User: The target is an HTH gntR-type domain-containing protein: MILIDYRDTRPIYEQVVEKFKMLILRGVLKSDDKMPSVRNLAVDLSINPNTIQRVYAELERQGYVYTVKGKGNFVSDSTLLLKQYREEITERFREICREAAAAGIPKAELSEIVEQTKG
The starting nanobody, numbered sequentially along its chain, is: QLQLVESGGGLVQAGGSMRLSCAASGTSTLAYMGWHRQAPGKQRELVAKIIDDTPYYDDSVKGRFTISRDNTKNTVYLQMNSLKVEDTAVYYCAARASFIGEEPYWGQGTQVTVSS

Co-folded model of the target and the binder:
Amino acid sequence: MILIDYRDTRPIYEQVVEKFKMLILRGVLKSDDKMPSVRNLAVDLSINPNTIQRVYAELERQGYVYTVKGKGNFVSDSTLLLKQYREEITERFREICREAAAAGIPKAELSEIVEQTKG
Amino acid sequence: QLQLVESGGGLVQAGGSMRLSCAASGTSTLAYMGWHRQAPGKQRELVAKIIDDTPYYDDSVKGRFTISRDNTKNTVYLQMNSLKVEDTAVYYCAARASFIGEEPYWGQGTQVTVSS
């Protein structure tokens, strides 16, 4: 499985940022977990350590990570971030449902998809 | 394609100790390694994990369980001391081959039964 999609036109650091955001939002990385070191993550992903530093800087700017000087990078309190993510997902789902209705897809069909989706 | 093989489970008396092992097949260094457990009628829950070299424990096992890894053998261990009946569960090894991997690889599980 390719973890970084080289067909994706976004910069590699943006792709890595998005993957870590999802790990944090899905609870794989929990509040106060220590993020992997820049060195080990660079080796894991086979990318320049300066790019990993940019990834952590961007995650910190967005509030997903905090830095403790001399100790590394840590996952921020996820409570507010999780609430915001759930609200965003719900709104995107409403938008998709409106588009489906405009395309003539019956509400019963949408409900069945929801019921059969494993989560 | 990573495969995880657990070993070390079985029957033990309360207050006793047990050591679980999980060996990963393949040549890749594992990024995340951890142990989960599932008691009958309950959801699978995290017991302990190692990210990089930093261990983390669920509060219910802190001070009693120790997670460790042997990078030369691609193996993670769970030393379980002062076992309680409440620790009875199927214990599953979990691992990710990359720090950004979305889906873990799971072992088949090993039964741990703590008798009073």
């Amino acid at each position: 499985m390719i973890l970084i999609d080289y067909r994706d036109t976004r910069p590699i650091y943006e792709q890595v940022v998005e993957k870590f955001k999802m790990l944090i939002l899905r609870g794989v990385l929990k509040s106060d977990d220590k993020m992997p070191s820049v060195r080990n993550l660079a080796v894991d992903l086979s990318i320049n350590p300066n790019t990993i530093q940019r990834v952590y800087a961007e995650l910190e700017r967005q509030g997903y990570v905090y830095t403790v000087k001399g100790k590394g990078n840590f996952v921020s309190d996820s409570t507010l971030l999780l609430k915001q993510y759930r609200e965003e997902i719900t709104e995107r789902f409403r938008e998709i449902c409106r588009e489906a209705a405009a395309a003539g897809i019956p509400k019963a069909e949408l409900s069945e998809i929801v019921e059969q989706t494993k989560g | 394609q990573l495969q995880l093989v657990e070993s070390g489970g079985g029957l033990v008396q309360a207050g006793g100790s047990m050591r679980l092992s999980c060996a990963a097949s393949g040549t890749s260094t594992l990024a995340y390694m951890g142990w989960h457990r599932q008691a009958p009628g309950k959801q699978r829950e995290l017991v302990a994990k190692i990210i990089d070299d930093t261990p983390y424990y669920d509060d219910s096992v802190k001070g009693r369980f120790t997670i460790s890894r042997d990078n030369t053998k691609n193996t993670v261990y769970l030393q379980m001391n002062s076992l309680k009946v409440e620790d009875t569960a199927v214990y599953y090894c979990a691992a990710r081959a990359s720090f950004i991997g979305e889906e873990p690889y799971w072992g088949q599980g090993t039964q741990v039964t703590v008798s009073s």

Expert: All structures and binding effects here come from computational prediction, not laboratory measurement.

User: True or false: changing the binder's aspartate 52 to arginine would favor binding.

Expert: False; it is predicted to disfavor binding strongly. Asp52, in CDR2, rests against the target's Pro36 and Asn40 and hydrogen-bonds to Asn40 and the Ser37 backbone. The mutant cannot be placed reliably, but a long, positive side chain probably cannot reproduce those bonds.

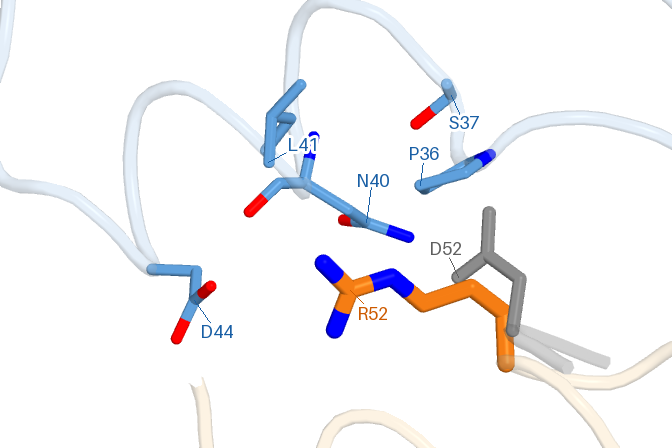
Aspartate 52 (gray) to arginine (orange), overlaid on the parent's pose, with target Pro36, Ser37 and Asn40 in blue. The close-ups each come from a single predicted structure, whose polar contacts are dashed; the description keeps to bonds found in a majority of the models.

User: Would swapping the parent for the isoleucine 100 to phenylalanine mutant improve our hit?

Expert: No, a predicted setback. Ile100, in CDR3, nestles among the target's Leu3, Lys19, Phe20 and Leu45. A rigid ring may fit this largely hydrophobic patch poorly, though the mutant's binding mode is uncertain.

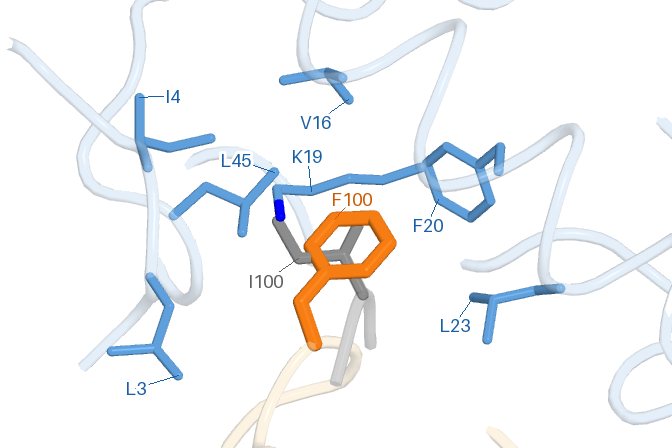
Isoleucine 100 to phenylalanine, with target Leu3, Lys19, Phe20 and Leu45.

User: Does isoleucine 100 to leucine improve complementarity at the interface?

Expert: No, modelled binding worsens, and no dependable pose emerges. Leucine matches isoleucine in size and greasiness, which suggests that the patch is sensitive to where the side chain branches.

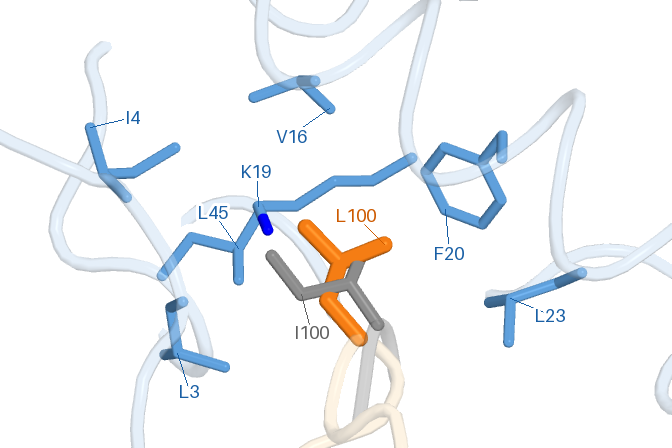
Isoleucine 100 to leucine, with target Val16, Lys19, Phe20 and Leu45.

User: Gain, loss or no change from isoleucine 51 to proline?

Expert: A large predicted loss. Ile51, in CDR2, only grazes the target's Leu29, Asp33, Lys34 and Pro36. The mutant's placement is unclear, but proline restricts the backbone and may distort the segment carrying the binder's Asp52.

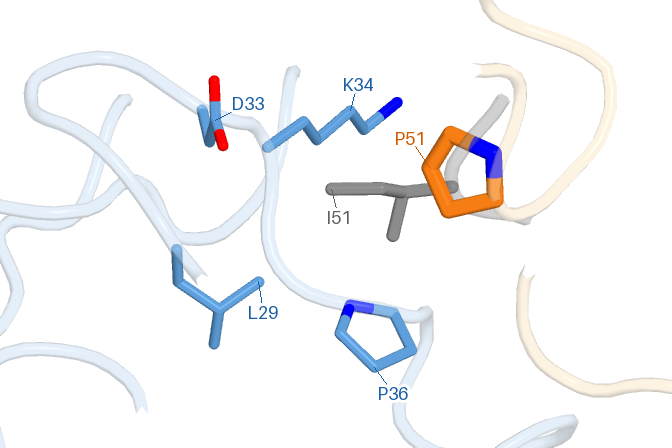
Isoleucine 51 to proline, overlaid on the parent's pose, with target Leu29, Asp33, Lys34 and Pro36.

User: Evaluate the effect of tyrosine 56 to arginine on affinity.

Expert: Predicted affinity increases, and this mutant becomes the parent. Tyr56, in CDR2, lies against the target's Asp33 and hydrogen-bonds to the Lys34 backbone. Arginine keeps the Asp33 contact, adds a salt bridge to it and bonds to the Asp32 backbone instead. A positive charge likely suits this acidic loop.

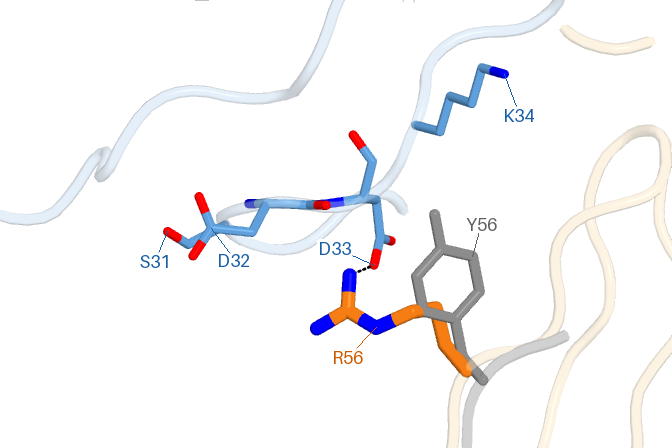
Tyrosine 56 to arginine, with target Asp32, Asp33 and Lys34.

User: If the binder carried threonine 54 to glutamate, would binding get stronger?

Expert: No, it is expected to weaken instead. Either residue at this CDR2 position touches the target's Lys34, and glutamate forms no salt bridge with it. The contacts do not explain the loss.

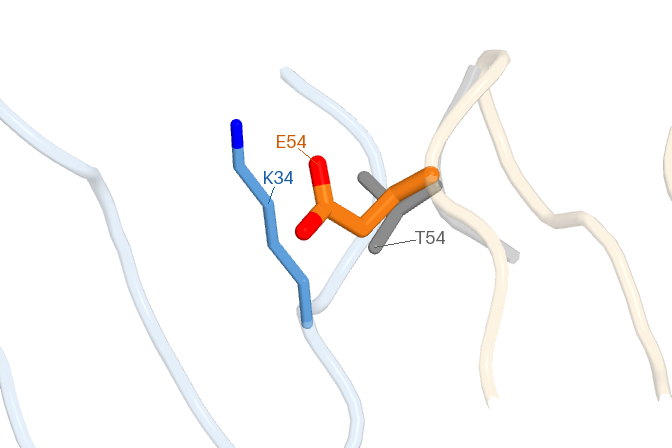
Threonine 54 to glutamate, with target Lys34.

User: True or false: relative to the parent, glycine 101 to phenylalanine would favor binding.

Expert: False; the prediction is far worse. Gly101, in CDR3, just brushes the target's Leu23. The mutant has no trustworthy pose, so it is only a guess that a bulky ring is hard to accommodate here.

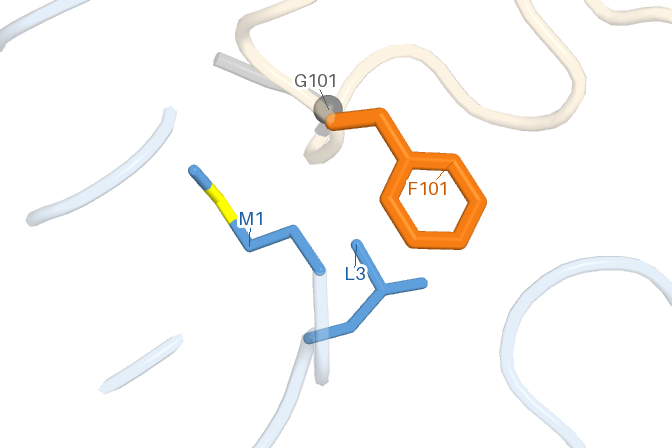
Glycine 101 to phenylalanine, with target Met1 and Leu3.

User: Would the phenylalanine 99 to threonine mutant improve on the parent?

Expert: No, a major predicted setback. Phe99, in CDR3, contacts the target's Pro36, Asn40, Leu41 and Asp44, and its backbone hydrogen-bonds to Asp44. Small, polar threonine probably cannot fill that space, although the resulting complex is uncertain.

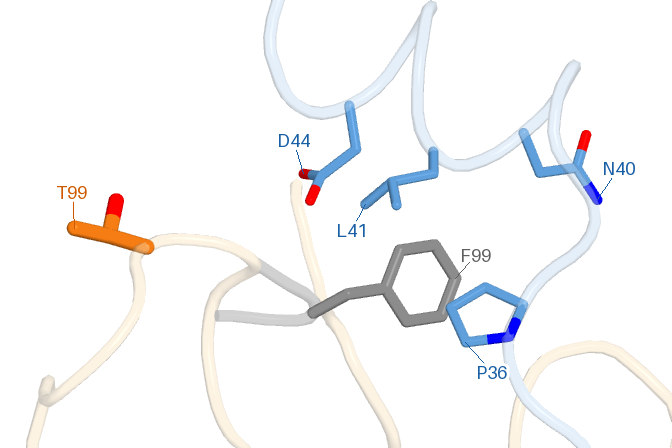
Phenylalanine 99 to threonine, overlaid on the parent's pose, with target Pro36, Asn40, Leu41 and Asp44.

User: With Arg56 now in the parent, does isoleucine 100 to leucine improve complementarity?

Expert: No, computed binding worsens again. Leucine meets the same target residues as isoleucine, Lys19, Phe20 and Leu45, and the binder's Ile51 even gains contact with target Pro36. The contacts leave the loss unexplained; finer differences in shape may matter.

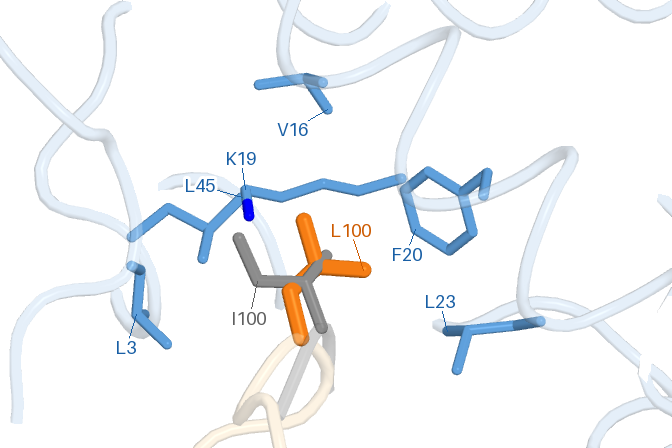
Isoleucine 100 to leucine, with target Lys19, Phe20 and Leu45.

User: Gain, loss or no change from serine 98 to threonine?

Expert: A large computed loss. Ser98, in CDR3, hydrogen-bonds to the target's Asp44. Threonine keeps a hydroxyl, so its extra methyl may crowd the site or shift the loop, but there is no reliable pose to show this.

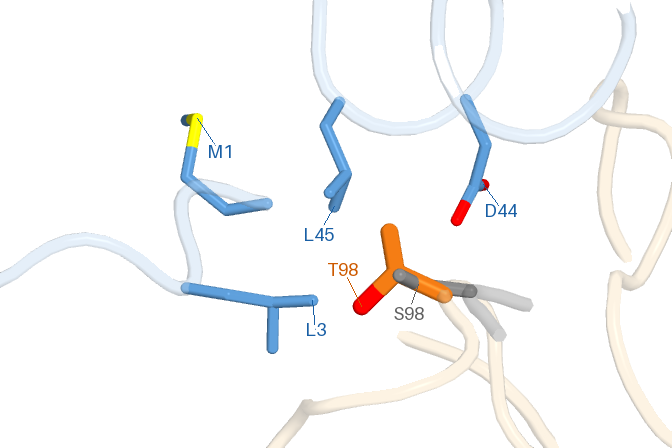
Serine 98 to threonine, with target Asp44 and Leu45.

User: Evaluate the effect of glutamate 102 to aspartate on affinity.

Expert: No discernible effect is predicted, so the parent stays. Glu102, in CDR3, forms a salt bridge with the target's Lys19, whereas the shorter aspartate only skims Leu23 and Arg26. That bridge apparently contributes little.

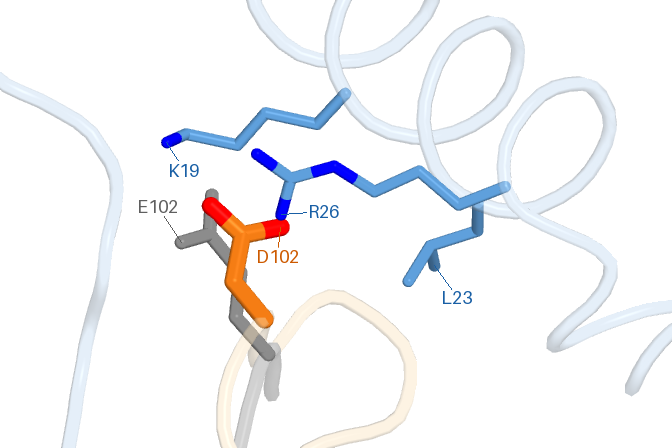
Glutamate 102 to aspartate, with target Lys19, Leu23 and Arg26.

User: If the binder carried glutamate 102 to leucine, would binding get stronger?

Expert: Yes, it is predicted to strengthen, and Leu102 joins Arg56 in the parent. The bridge to the target's Lys19 gives way to packing against Met22 and Leu23. Covering this hydrophobic helix surface seems worth more than the charge pair.

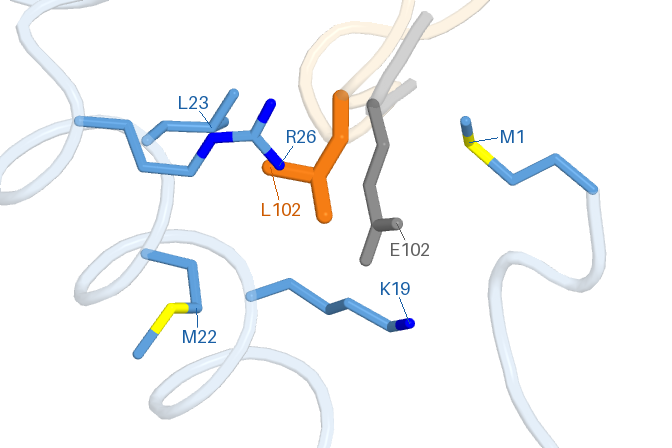
Glutamate 102 to leucine, with target Lys19, Met22 and Leu23.

User: True or false: arginine 96 to methionine would favor binding.

Expert: False; it is expected to disfavor binding. Arg96, in CDR3, leans on the target's Val28, while methionine scarcely reaches Val28 or Leu23. The binder's Ile51 gains contact with target Pro36, and its Phe99 trades Asn40 and Asp44 for Phe20. Looser packing on Val28 may account for the decline.

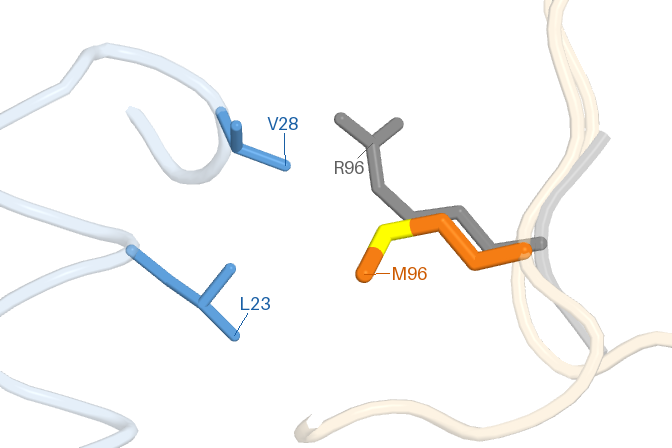
Arginine 96 to methionine, with target Leu23 and Val28.

User: Would swapping the parent for the aspartate 52 to histidine mutant improve our hit?

Expert: No, a severe predicted setback, with the binding mode unresolved. Like arginine, histidine is larger than aspartate and lacks its negative charge. The hydrogen bonds to the target's Ser37 and Asn40 probably call for a compact acceptor.

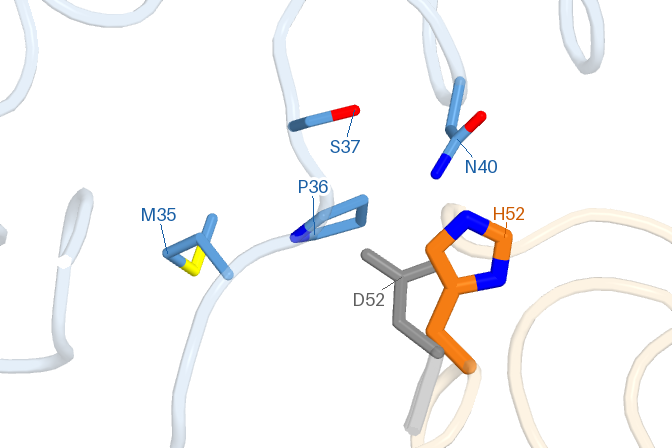
Aspartate 52 to histidine, with target Pro36, Ser37 and Asn40.

User: Does leucine 102 to tyrosine improve complementarity?

Expert: No, modelled binding is essentially unchanged, and leucine stays. Tyrosine keeps contact with the target's Leu23 but not Met22, and the binder's Arg96 loses its packing against target Val28. Covering Leu23, as both side chains do, may be what counts.

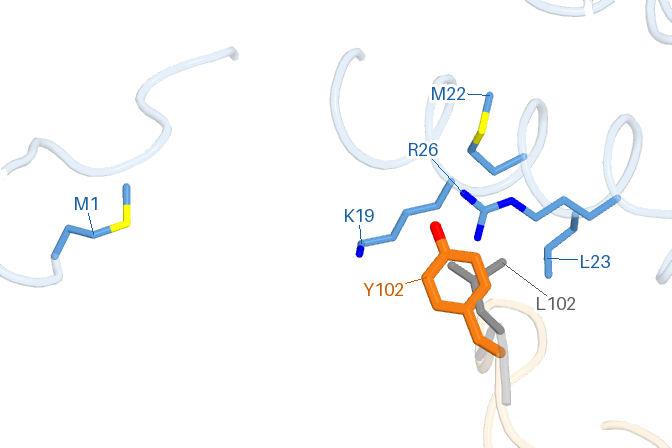
Leucine 102 to tyrosine, with target Met22 and Leu23.

User: Gain, loss or no change from glycine 101 to glutamate?

Expert: A predicted gain, so this replacement enters the parent. Glycine hardly touches the target's Leu3 and Leu23, whereas glutamate settles against Leu3 without forming a salt bridge. The binder's Ile51 now meets target Pro36, its Phe99 exchanges Asn40 and Asp44 packing for Phe20 and Leu23, and its Ser98 loses the bond to Asp44. A flexible chain may fit where phenylalanine's ring does not, improving hydrophobic contact nearby.

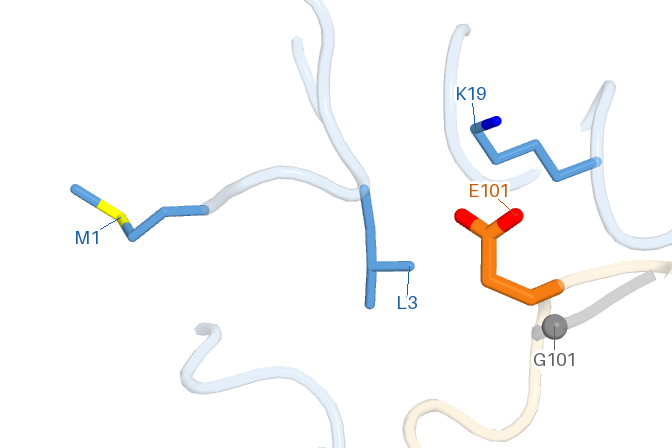
Glycine 101 to glutamate, with target Met1, Leu3 and Lys19.

User: Evaluate the effect of phenylalanine 99 to leucine on affinity.

Expert: Computed affinity decreases sharply. In this parent, Phe99 spans the target's Phe20, Leu23, Leu29, Pro36 and Leu41; leucine reaches only Phe20 and Pro36. The backbone bond to target Asp44 persists and the binder's Ser98 regains its own, so lost hydrophobic packing is the likely cause.

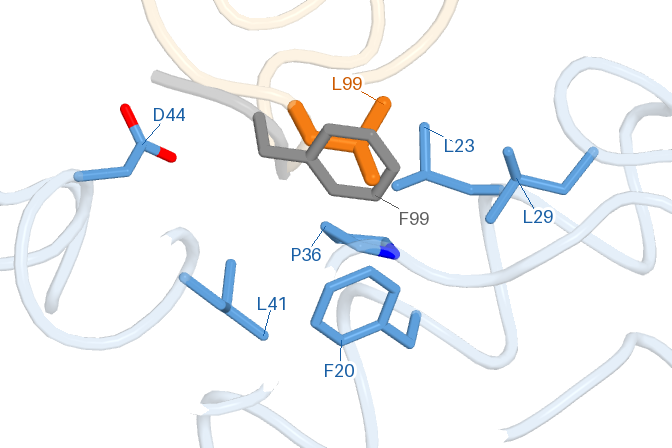
Phenylalanine 99 to leucine, with target Phe20, Leu23, Leu29, Pro36 and Leu41.

User: If the binder carried isoleucine 51 to aspartate, would binding get stronger?

Expert: No, it is predicted to weaken greatly. Ile51 rests on the target's Pro36, while aspartate makes no lasting contact. The binder's Asp52 also loses its Pro36 and Asn40 packing and its Ser37 bond, although Ser98 regains its bond to target Asp44 and Phe99 its Asn40 and Asp44 packing. As with proline, the replacement may unseat Asp52.

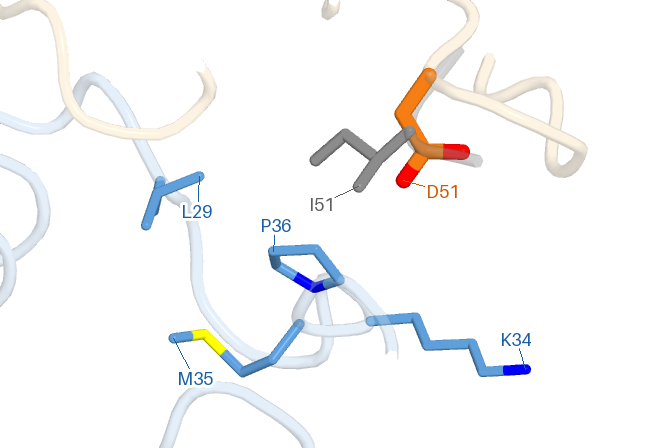
Isoleucine 51 to aspartate, with target Leu29, Lys34 and Pro36.

User: Which design is best overall, and what does this target want from a binder?

Expert: The best combines tyrosine 56 to arginine, glycine 101 to glutamate and glutamate 102 to leucine. It is predicted to bind far better than the start, with a confidently modelled interface.

Its sequence is: QLQLVESGGGLVQAGGSMRLSCAASGTSTLAYMGWHRQAPGKQRELVAKIIDDTPRYDDSVKGRFTISRDNTKNTVYLQMNSLKVEDTAVYYCAARASFIELEPYWGQGTQVTVSS

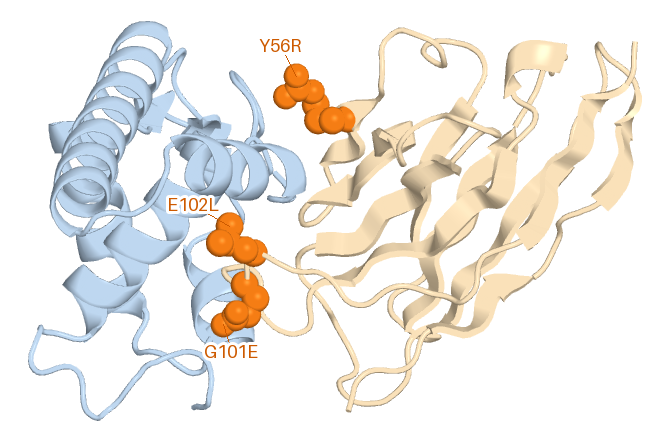
The final complex, with the target pale blue, the binder pale orange and side chains that differ from the start as orange spheres.

The predictions favor a closely fitted hydrophobic center in CDR3. Position 99 wants phenylalanine's ring against the target's Phe20, Leu23, Leu29, Pro36 and Leu41, and position 100 wants isoleucine against Val16, Lys19, Phe20 and Leu45. Around them, the favored binder residues are Arg96 on target Val28, a small serine at 98, glutamate at 101 on target Leu3, and leucine or tyrosine rather than an acid at 102. In the final model Leu102 lies against target Arg26, so its exact partner can shift.

In CDR2, they favor a hydrophobic Ile51 on the target's Pro36, a compact Asp52 bonding to Ser37 and Asn40, and Thr54 beside Lys34. Positive side chains at binder positions 49 and 56 pair with target Asp33, though Lys49 is never varied.

The predictions argue against larger residues at 52, proline or aspartate at 51, glutamate at 54, methionine at 96, smaller residues at 99 and phenylalanine at 100 or 101. Even conservative replacements, threonine at 98 and leucine at 100, are expected to cost binding.